The target was a secretion system C-terminal sorting domain-containing protein from Ignavibacteriota.

Target sequence: MASKDIIPDKYALEQNYPNPFNPSTVIEFSIPENAKNVKLTIYNALGERVAEVVNGSFEPGIYKYQWNAVNFASGLYIYELRTDKFVSVKKMMLLK

Its binding site spanned strands and adjoining loops. The strands presented a largely hydrophobic surface, including Tyr43, Leu76, Ile78, Val89 and Met93, along with the positively charged Lys91. The loops added residues such as Pro20, Ala45, Leu46 and Leu95. The binder was a 123-residue nanobody, which met this site with its three CDR loops and part of its framework.

Starting design: DVQLVESGGGLVQAGGSLRLSCAASGFTFGKSDMYWGRQAPGKGREWVSGIEAESGKTYYASSVKGRFTISRDNAKNTLYLQMNNLKPEDTALYYCATDSLDFDYPPGDFLYWGQGTQVTVSS

Predicted complex (target, then binder):
Amino acid sequence: MASKDIIPDKYALEQNYPNPFNPSTVIEFSIPENAKNVKLTIYNALGERVAEVVNGSFEPGIYKYQWNAVNFASGLYIYELRTDKFVSVKKMMLLK
Amino acid sequence: DVQLVESGGGLVQAGGSLRLSCAASGFTFGKSDMYWGRQAPGKGREWVSGIEAESGKTYYASSVKGRFTISRDNAKNTLYLQMNNLKPEDTALYYCATDSLDFDYPPGDFLYWGQGTQVTVSS
Repeated sequence: MASKDIIPDKYALEQNYPNPFNPSTVIEFSIPENAKNVKLTIYNALGERVAEVVNGSFEPGIYKYQWNAVNFASGLYIYELRTDKFVSVKKMMLLK
Repeated sequence: DVQLVESGGGLVQAGGSLRLSCAASGFTFGKSDMYWGRQAPGKGREWVSGIEAESGKTYYASSVKGRFTISRDNAKNTLYLQMNNLKPEDTALYYCATDSLDFDYPPGDFLYWGQGTQVTVSS
């Protein structure tokens, strides 16, 4: 019953891996309950939105999404997980 | 009030050097990651360099790596950018910035920017 034992007990946003990255990285987040309006958004250092990786509803679980930044400049990027009940941000470094 | 005040800009000939300073106040400087950005005439602002508060790790845009060095003095709440072997394309208004994860977050307002200091590199 390994999957039931790993259902997360809280929302979480993990540090991307690899970091620094070139040009792809994986962002992991945890959803402990059925959640609507889950958004994973990427911003550049200027605060401009550059990608929306996730927008939708999720069942409880741990999720991994890849972001490919081949068309973006090296620098600081911020990723935000936003739900109705949880907001967390982390930063990542694109080094081409 | 977060305040970032850049200084040390000026006119320099290609191949020359400048050291920029950023005096910081209004936040816990030693616990905040710090950055330099720049905006060349007619261009958008670009990220130049960063330094992490805890690890002290430094990062550079490829266009400046090997020529610029970011550093910080936490006792003086001051961020530095040593710029060597300057080129005309380095001409820009240079800004320091900090992030603070203690703020209520509106989209796009992760960084506080200073007013900038002008660097002009003549050929």

Residues are numbered sequentially along each chain, without an antibody numbering scheme. Every structure and every verdict on binding here came from computation, and none from experiment. In each round, a script made substitutions in the running best, initially the starting design, and the variant was compared with it.

## Round 1: Y59M, D99W, L111Y

The binder's Tyr59, in CDR2, lay against target Pro20, Met93 and Leu95. In CDR3, Asp99 formed a salt bridge with target Lys91, and Leu111 touched target Ala45 and Leu76. Replacing all three was expected to reduce affinity greatly. The variant could not be placed reliably on the target, so lost charge pairing and crowding by larger rings were only possible explanations.

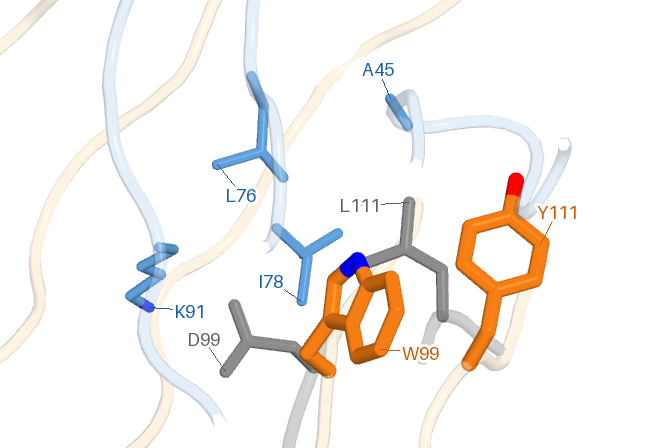
L111Y and D99W, with the variant laid onto the earlier pose, show old side chains in gray, new ones in orange, and target Ala45, Leu76, Ile78 and Lys91 in blue. Each close-up shows one of several predicted models, with close polar atoms joined by dashes; the description keeps to bonds found in a majority of the models.

## Round 2: E54D, D99E, P107A

Binder Glu54 had no stable contact, Asp99 paired with target Lys91, and Pro107 rested on target Tyr43. Predicted affinity stayed about the same, and the variant was not kept. The new Glu99 retained the salt bridge and Ala107 still reached target Tyr43, while binder Phe110 traded that tyrosine for target Leu76. Position 99 apparently tolerated extra length when its negative charge was preserved.

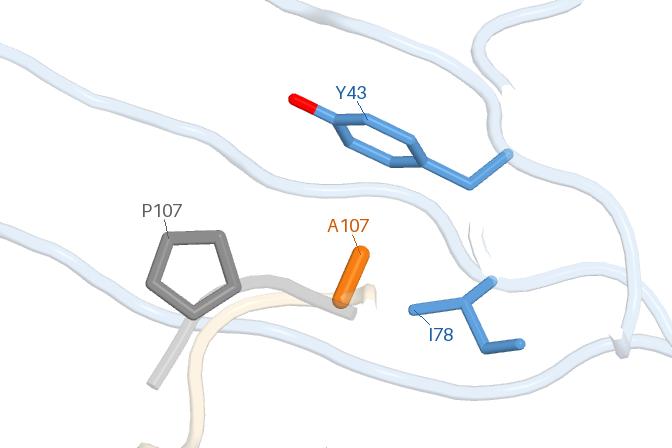
P107A is shown beside target Tyr43 and Ile78, with the old binder laid onto the new pose.

## Round 3: D99W, P107V, F110Y

These substitutions all fell in CDR3, where Asp99 paired with target Lys91, Pro107 touched target Tyr43, and Phe110 lay against target Tyr43 and Ile78. Together they were expected to reduce affinity. No dependable pose emerged. Tryptophan cannot form a salt bridge, which made D99W a plausible cause, although its companions may have contributed.

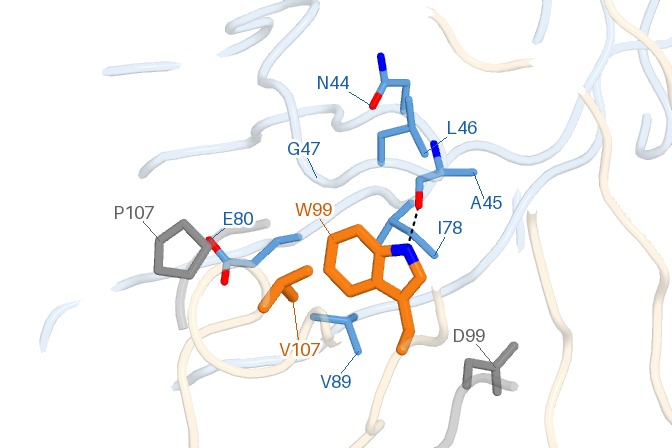
D99W and P107V appear with target residues including Leu46, Ile78 and Val89.

## Round 4: D33L, D99K

Asp33 in CDR1 and Asp99 in CDR3 each formed a salt bridge with target Lys91. A large reduction in affinity was predicted when they were replaced, and the binding arrangement became uncertain. Leucine removed one negative charge and lysine reversed the other, probably leaving the target's lysine facing repulsion where it had found partners.

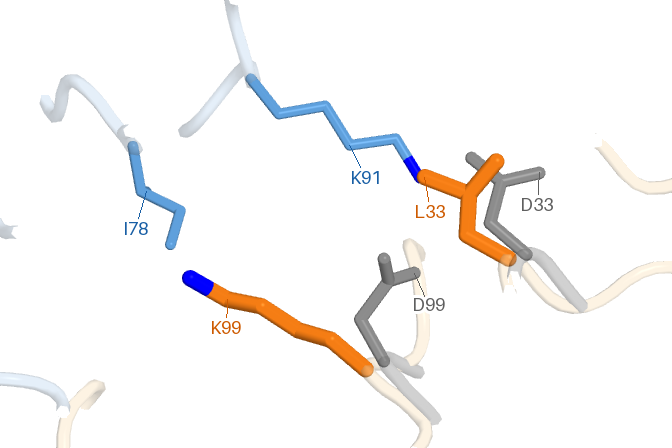
D99K and D33L are shown near target Ile78 and Lys91, with the variant laid onto the earlier pose.

## Round 5: Y35Q, Y59D, G108I

Tyr35 in CDR1 rested on target Leu76 and hydrogen-bonded to target Lys91. Binder Tyr59 covered target Pro20, Met93 and Leu95, while Gly108 in CDR3 grazed target Tyr43, Leu46 and Gly47. This combination was expected to reduce affinity sharply. Its contacts could not be assigned, but exchanging aromatic rings for smaller polar groups plausibly left hydrophobic target surface poorly covered.

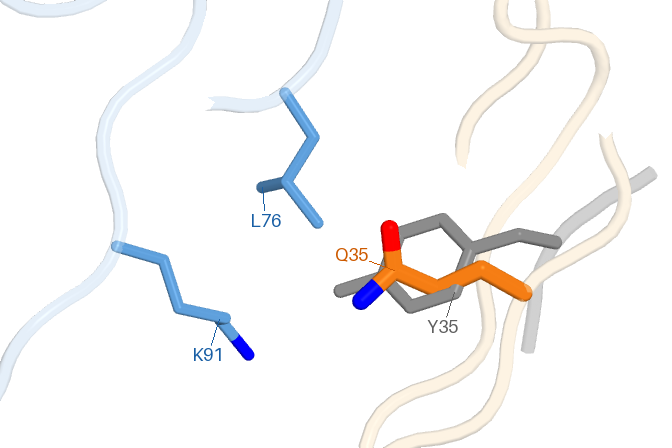
Y35Q is drawn with target Leu76 and Lys91.

## Round 6: D33L, Y35F, F110W

Binder Asp33 and Tyr35 both engaged target Lys91, with the tyrosine also touching target Leu76, and binder Phe110 met target Tyr43 and Ile78. Expected affinity fell steeply, and there was no trustworthy pose. Phenylalanine keeps tyrosine's ring but lacks its hydroxyl, so the lysine may have lost a hydrogen bond along with a salt bridge. The effect of the bulkier Trp110 in the binder could not be separated out.

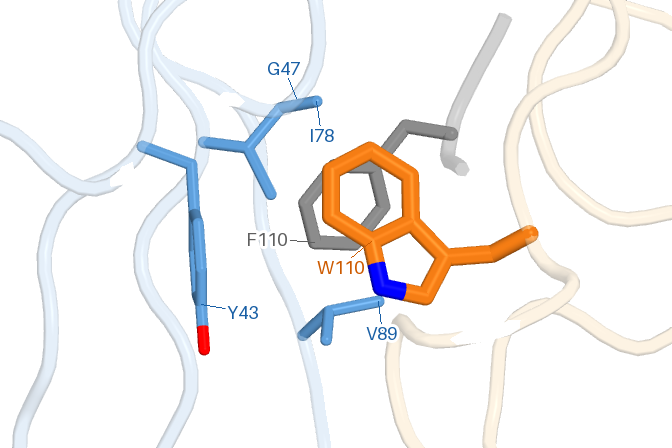
F110W is shown among target Tyr43, Gly47, Ile78 and Val89.

## Round 7: D99Y, G108T

Binder Asp99 was paired with target Lys91, and Gly108 brushed target Tyr43, Leu46 and Gly47. Substituting both was expected to reduce affinity. The variant's placement was unclear. Loss of the negative charge again offered a likely reason, though branched threonine might also have constrained the loop.

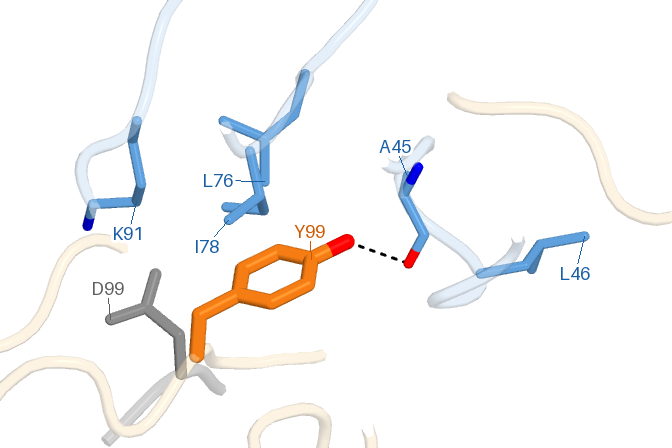
D99Y appears with target Ala45, Leu46, Leu76, Ile78 and Lys91.

## Round 8: Y105F, L111A

In CDR3, Tyr105 leaned on target Val89, and Leu111 on target Ala45 and Leu76. Trimming the pair was expected to reduce affinity greatly. No reliable pose was found even though the binder's acidic residues were intact, suggesting that charge pairing alone was insufficient. Alanine may have left a hydrophobic gap, although the missing tyrosine hydroxyl could also have mattered.

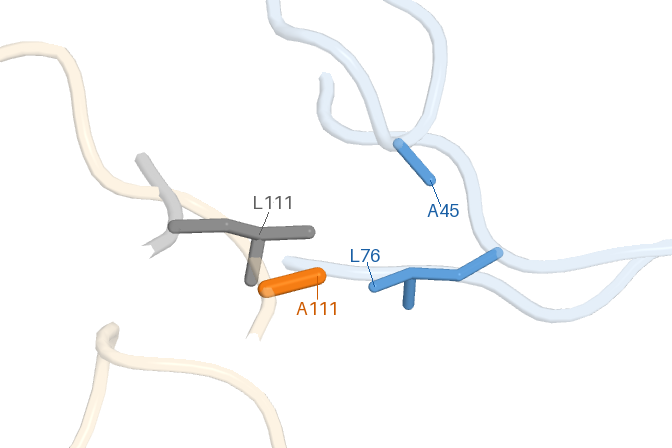
L111A is drawn beside target Ala45 and Leu76.

## Round 9: S32T, D109I

Neither Ser32 in CDR1 nor Asp109 in CDR3 touched the target consistently. Their replacement left expected affinity essentially unchanged, so the starting design remained the running best. The new side chains found no lasting partners either, which probably explained the neutral result. Binder Tyr105 lost its contact with target Val89 at no evident cost.

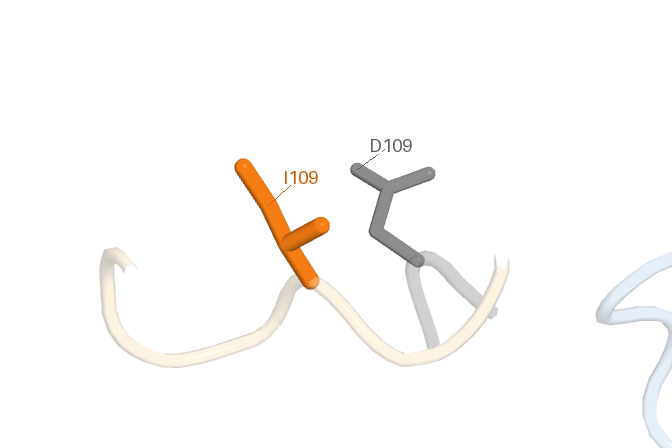
D109I is shown with no target residue close enough to be drawn.

## Round 10: K57A, L101F

Lys57 in CDR2 had no regular contact, and Leu101 in CDR3 only skimmed target Val89. These substitutions were expected to enhance affinity, and both were carried forward in a new running best. Neither new side chain held a stable contact, although binder Asp99 now lay against target Lys91 as well as pairing with its charge. The contacts did not establish why the design improved or which substitution was responsible.

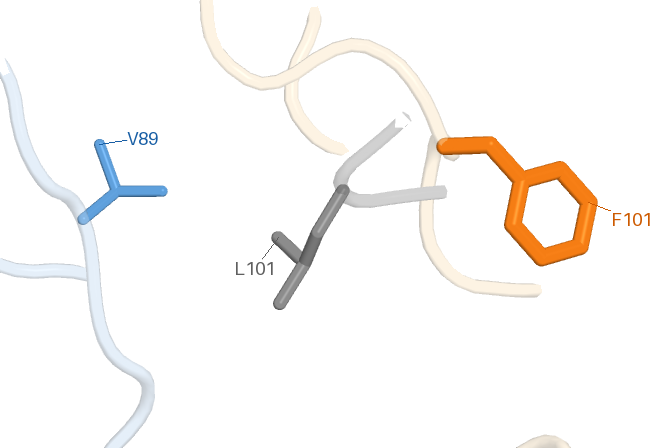
L101F appears with target Val89.

## Round 11: D33W, D99Y

Aromatic residues replaced binder Asp33 and Asp99, the salt-bridge partners of target Lys91. The prediction was for much lower affinity than that of the running best. No pose could be trusted, but large neutral rings were presumably poor substitutes for compact carboxylates around a positive charge.

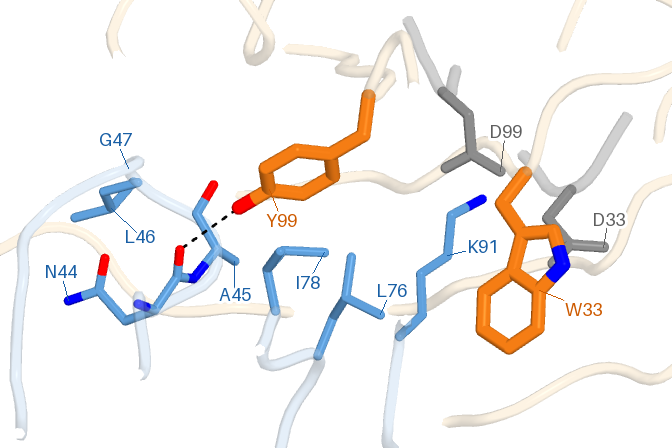
D99Y and D33W are shown with target residues including Leu76, Ile78 and Lys91.

## Round 12: E54D, D102E

Glu54 in CDR2 and Asp102 in CDR3 both lacked persistent target contacts. No appreciable change in affinity was expected from exchanging them, and the running best stood. Their replacements also stayed unengaged, so changing length while keeping charge seemed to matter little at these positions.

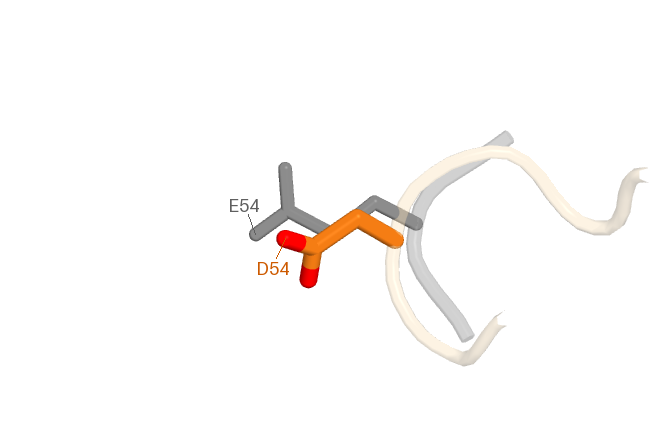
E54D is drawn without target residues, as none lay close enough.

## Round 13: D33Q, D99M, L111F

Binder Asp33 and Asp99 held target Lys91, while Leu111 sat against target Ala45 and Leu76. The three substitutions were expected to reduce affinity substantially, and they left the pose unresolved. Glutamine can hydrogen-bond and methionine is flexible, but neither supplies a negative charge. That loss was a likely cause, perhaps compounded by the larger ring at binder position 111.

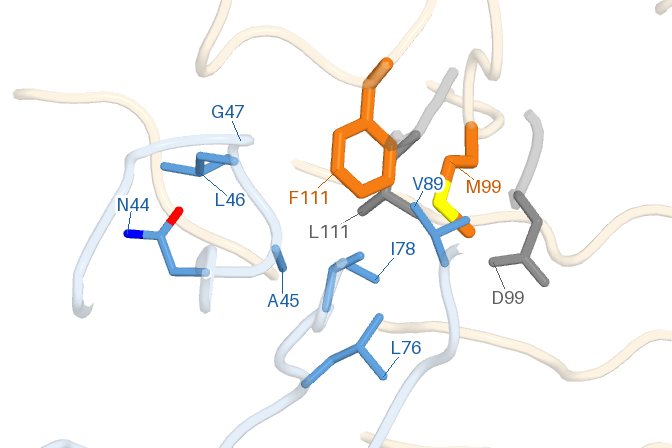
L111F and D99M appear with target residues including Ala45, Leu76 and Ile78.

## Round 14: Y35G, F103L, L111I

Binder Tyr35 contacted target Leu76 and Lys91. In CDR3, Phe103 rested on target Val89, and Leu111 on target Ala45 and Leu76. Predicted affinity dropped far below that of the running best, with no clear binding geometry. Removing the whole tyrosine side chain was the most drastic change and may have opened a cavity, but the milder substitutions could not be cleared of blame.

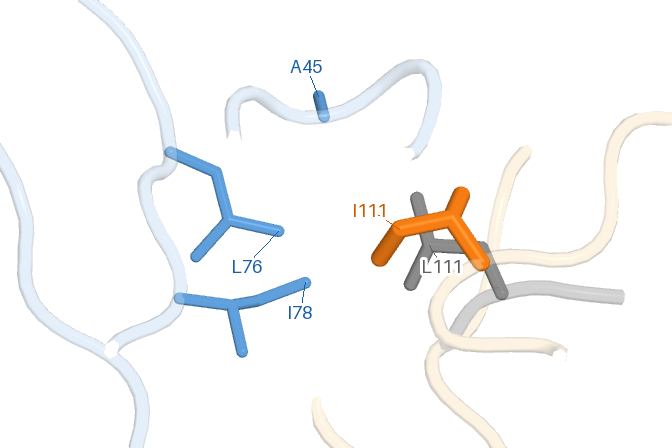
L111I is shown next to target Ala45, Leu76 and Ile78.

## Round 15: Y35D, F103W, G108V

Before substitution, binder Tyr35 met target Leu76 and Lys91, Phe103 met target Val89, and Gly108 lightly touched target Leu46 and Gly47. This set was expected to reduce affinity severely. The new contacts were uncertain. Although another acid near the target's lysine might seem attractive, aspartate probably could not replace a ring against the target's leucine, and the added CDR3 bulk may also have interfered.

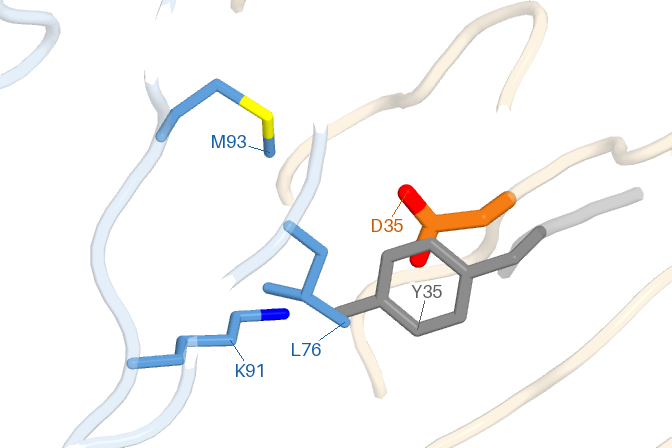
Y35D is drawn with target Leu76, Lys91 and Met93.

## Round 16: D102E, G108N, D109I

Within CDR3, Asp102 and Asp109 had no stable partners, and Gly108 just reached target Leu46 and Gly47. The combination was expected to enhance affinity greatly, and all three substitutions entered the running best.

The pose shifted. Binder Ile109 settled against target Tyr43 and Ile78, which binder Phe110 no longer touched, and Asn108 grazed target Ile78 and Val89. Binder Phe101 gained contacts with target Ile78 and Lys90, while Tyr35 lost its hydrogen bond to target Lys91. Better hydrophobic coverage of the strands was the likely benefit. Since D109I and D102E had each appeared in a neutral round, the gain may have depended on binder Asn108, the inherited Phe101, or several residues acting together.

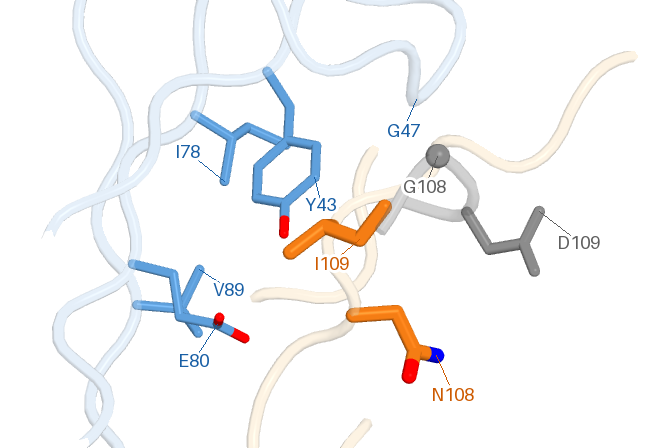
D109I and G108N appear with target Tyr43, Gly47, Ile78, Glu80 and Val89, with the old binder laid onto the new pose.

## Round 17: F101I, N108L

Binder Phe101 now spanned target Ile78, Val89, Lys90 and Lys91, whereas Asn108 made only glancing contact with target Ile78 and Val89. Changing both was expected to reduce affinity sharply.

In the altered pose, binder Ile101 reached only target Lys91, and Leu108 lay on target Leu46. Binder Tyr35 regained its hydrogen bond and, like Trp47, added some packing. However, binder Arg45, Tyr59 and Ile109 lost their contacts with target Leu46, Leu95 and Tyr43, respectively. Isoleucine probably could not match the ring's reach, and the leucine may have drawn the loop into a less favorable position.

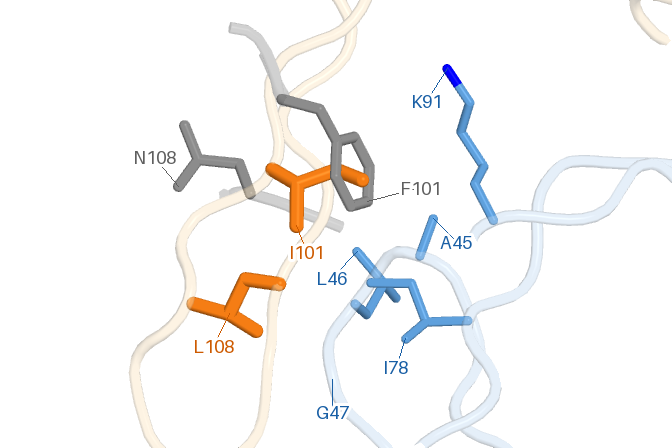
F101I and N108L are shown with target residues including Leu46, Ile78 and Lys91, with the old binder laid onto the new pose.

## Round 18: F101L, I109G

Binder Phe101 covered target Ile78, Val89, Lys90 and Lys91, and binder Ile109 pressed against target Tyr43 and Ile78. A large loss of affinity was predicted for the variant. Its Leu101 held no lasting contact, and its Gly109 merely brushed target Gly47. Binder Phe110 returned to target Tyr43 and Ile78, and binder Tyr35 again hydrogen-bonded to target Lys91. These earlier contacts apparently could not compensate for the hydrophobic packing that had been removed.

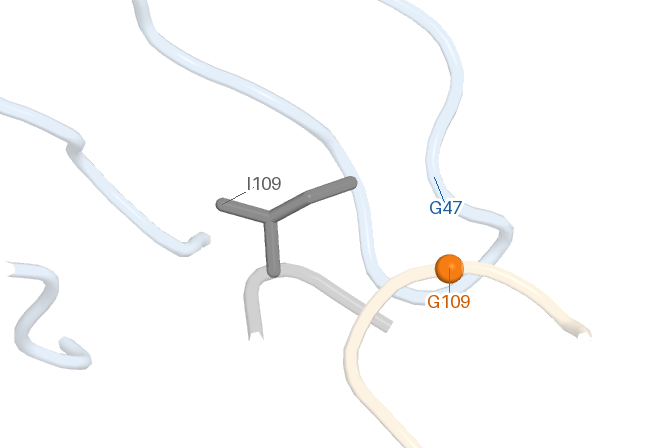
I109G is drawn near target Gly47, with the old binder laid onto the new pose.

## Round 19: D33E, D99Q, F101P

Binder Asp33, Asp99 and Phe101 all converged on target Lys91, with the ring also touching target Ile78, Val89 and Lys90. Their replacement was expected to reduce affinity greatly, and no convincing pose remained. Glutamate preserved one charge, but glutamine removed the other, and proline eliminated the aromatic ring while restricting the backbone. Any of the three could have contributed.

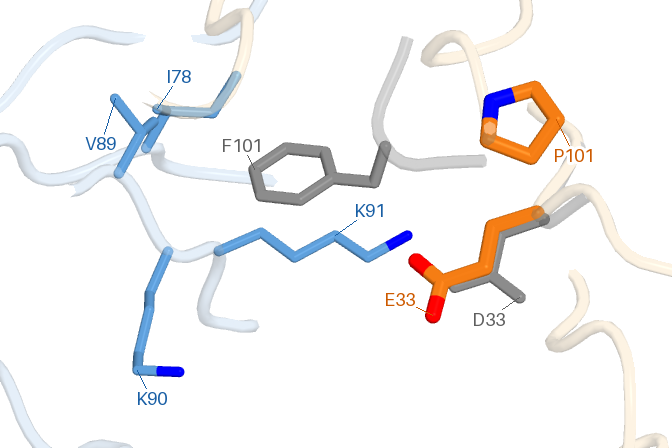
F101P and D33E appear with target Ile78, Val89, Lys90 and Lys91, with the variant laid onto the earlier pose.

## The resulting design

The best design overall came from round 16 and carried K57A, L101F, D102E, G108N and D109I. Together these substitutions were expected to enhance affinity greatly over the starting design, although confidence in the modelled interface was only moderate.

Final design: DVQLVESGGGLVQAGGSLRLSCAASGFTFGKSDMYWGRQAPGKGREWVSGIEAESGATYYASSVKGRFTISRDNAKNTLYLQMNNLKPEDTALYYCATDSFEFDYPPNIFLYWGQGTQVTVSS

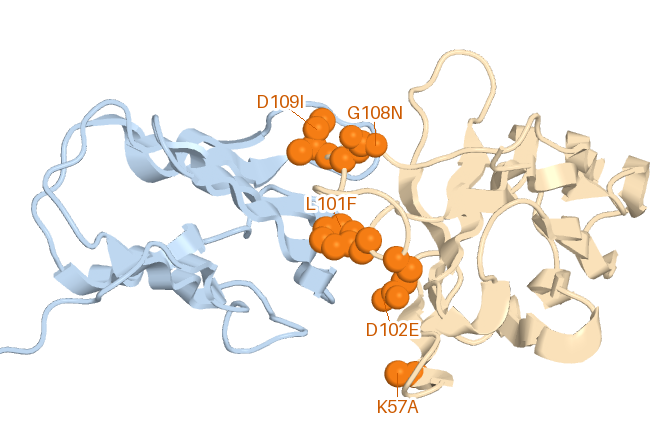
The whole final complex is shown with the target in pale blue, the binder in pale orange, and side chains that differ from the start as orange spheres.

## What the predictions favored

The predictions favored acidic side chains at binder positions 33 and 99, facing target Lys91. Aspartate served at both, and glutamate was tolerated at 99. Every variant lacking either charge fared worse, although each also carried other substitutions.

Around that charge pairing, they favored hydrophobic coverage. In the final pose, this meant phenylalanine at binder position 101 across target Ile78, Val89, Lys90 and Lys91, and isoleucine at 109 against target Tyr43 and Ile78. Both engaged steadily only after the shift that accompanied D102E, G108N and D109I, so the loop was best treated as a unit. The binder also retained Tyr35 on target Leu76, Leu111 on target Ala45 and Leu76, and Tyr59 on target Pro20, Met93 and Leu95. In its framework, Arg45 and Trp113 met target Leu46, and Trp47 met target Ser74, Gly75 and Met93, but these positions were never varied.

The changes to avoid, as far as combined substitutions could show, were neutralizing or reversing the charges facing target Lys91, replacing binder Tyr35, Tyr59 or Leu111, and shrinking the hydrophobic side chains at binder positions 101 and 109 once they lay against the target's strands.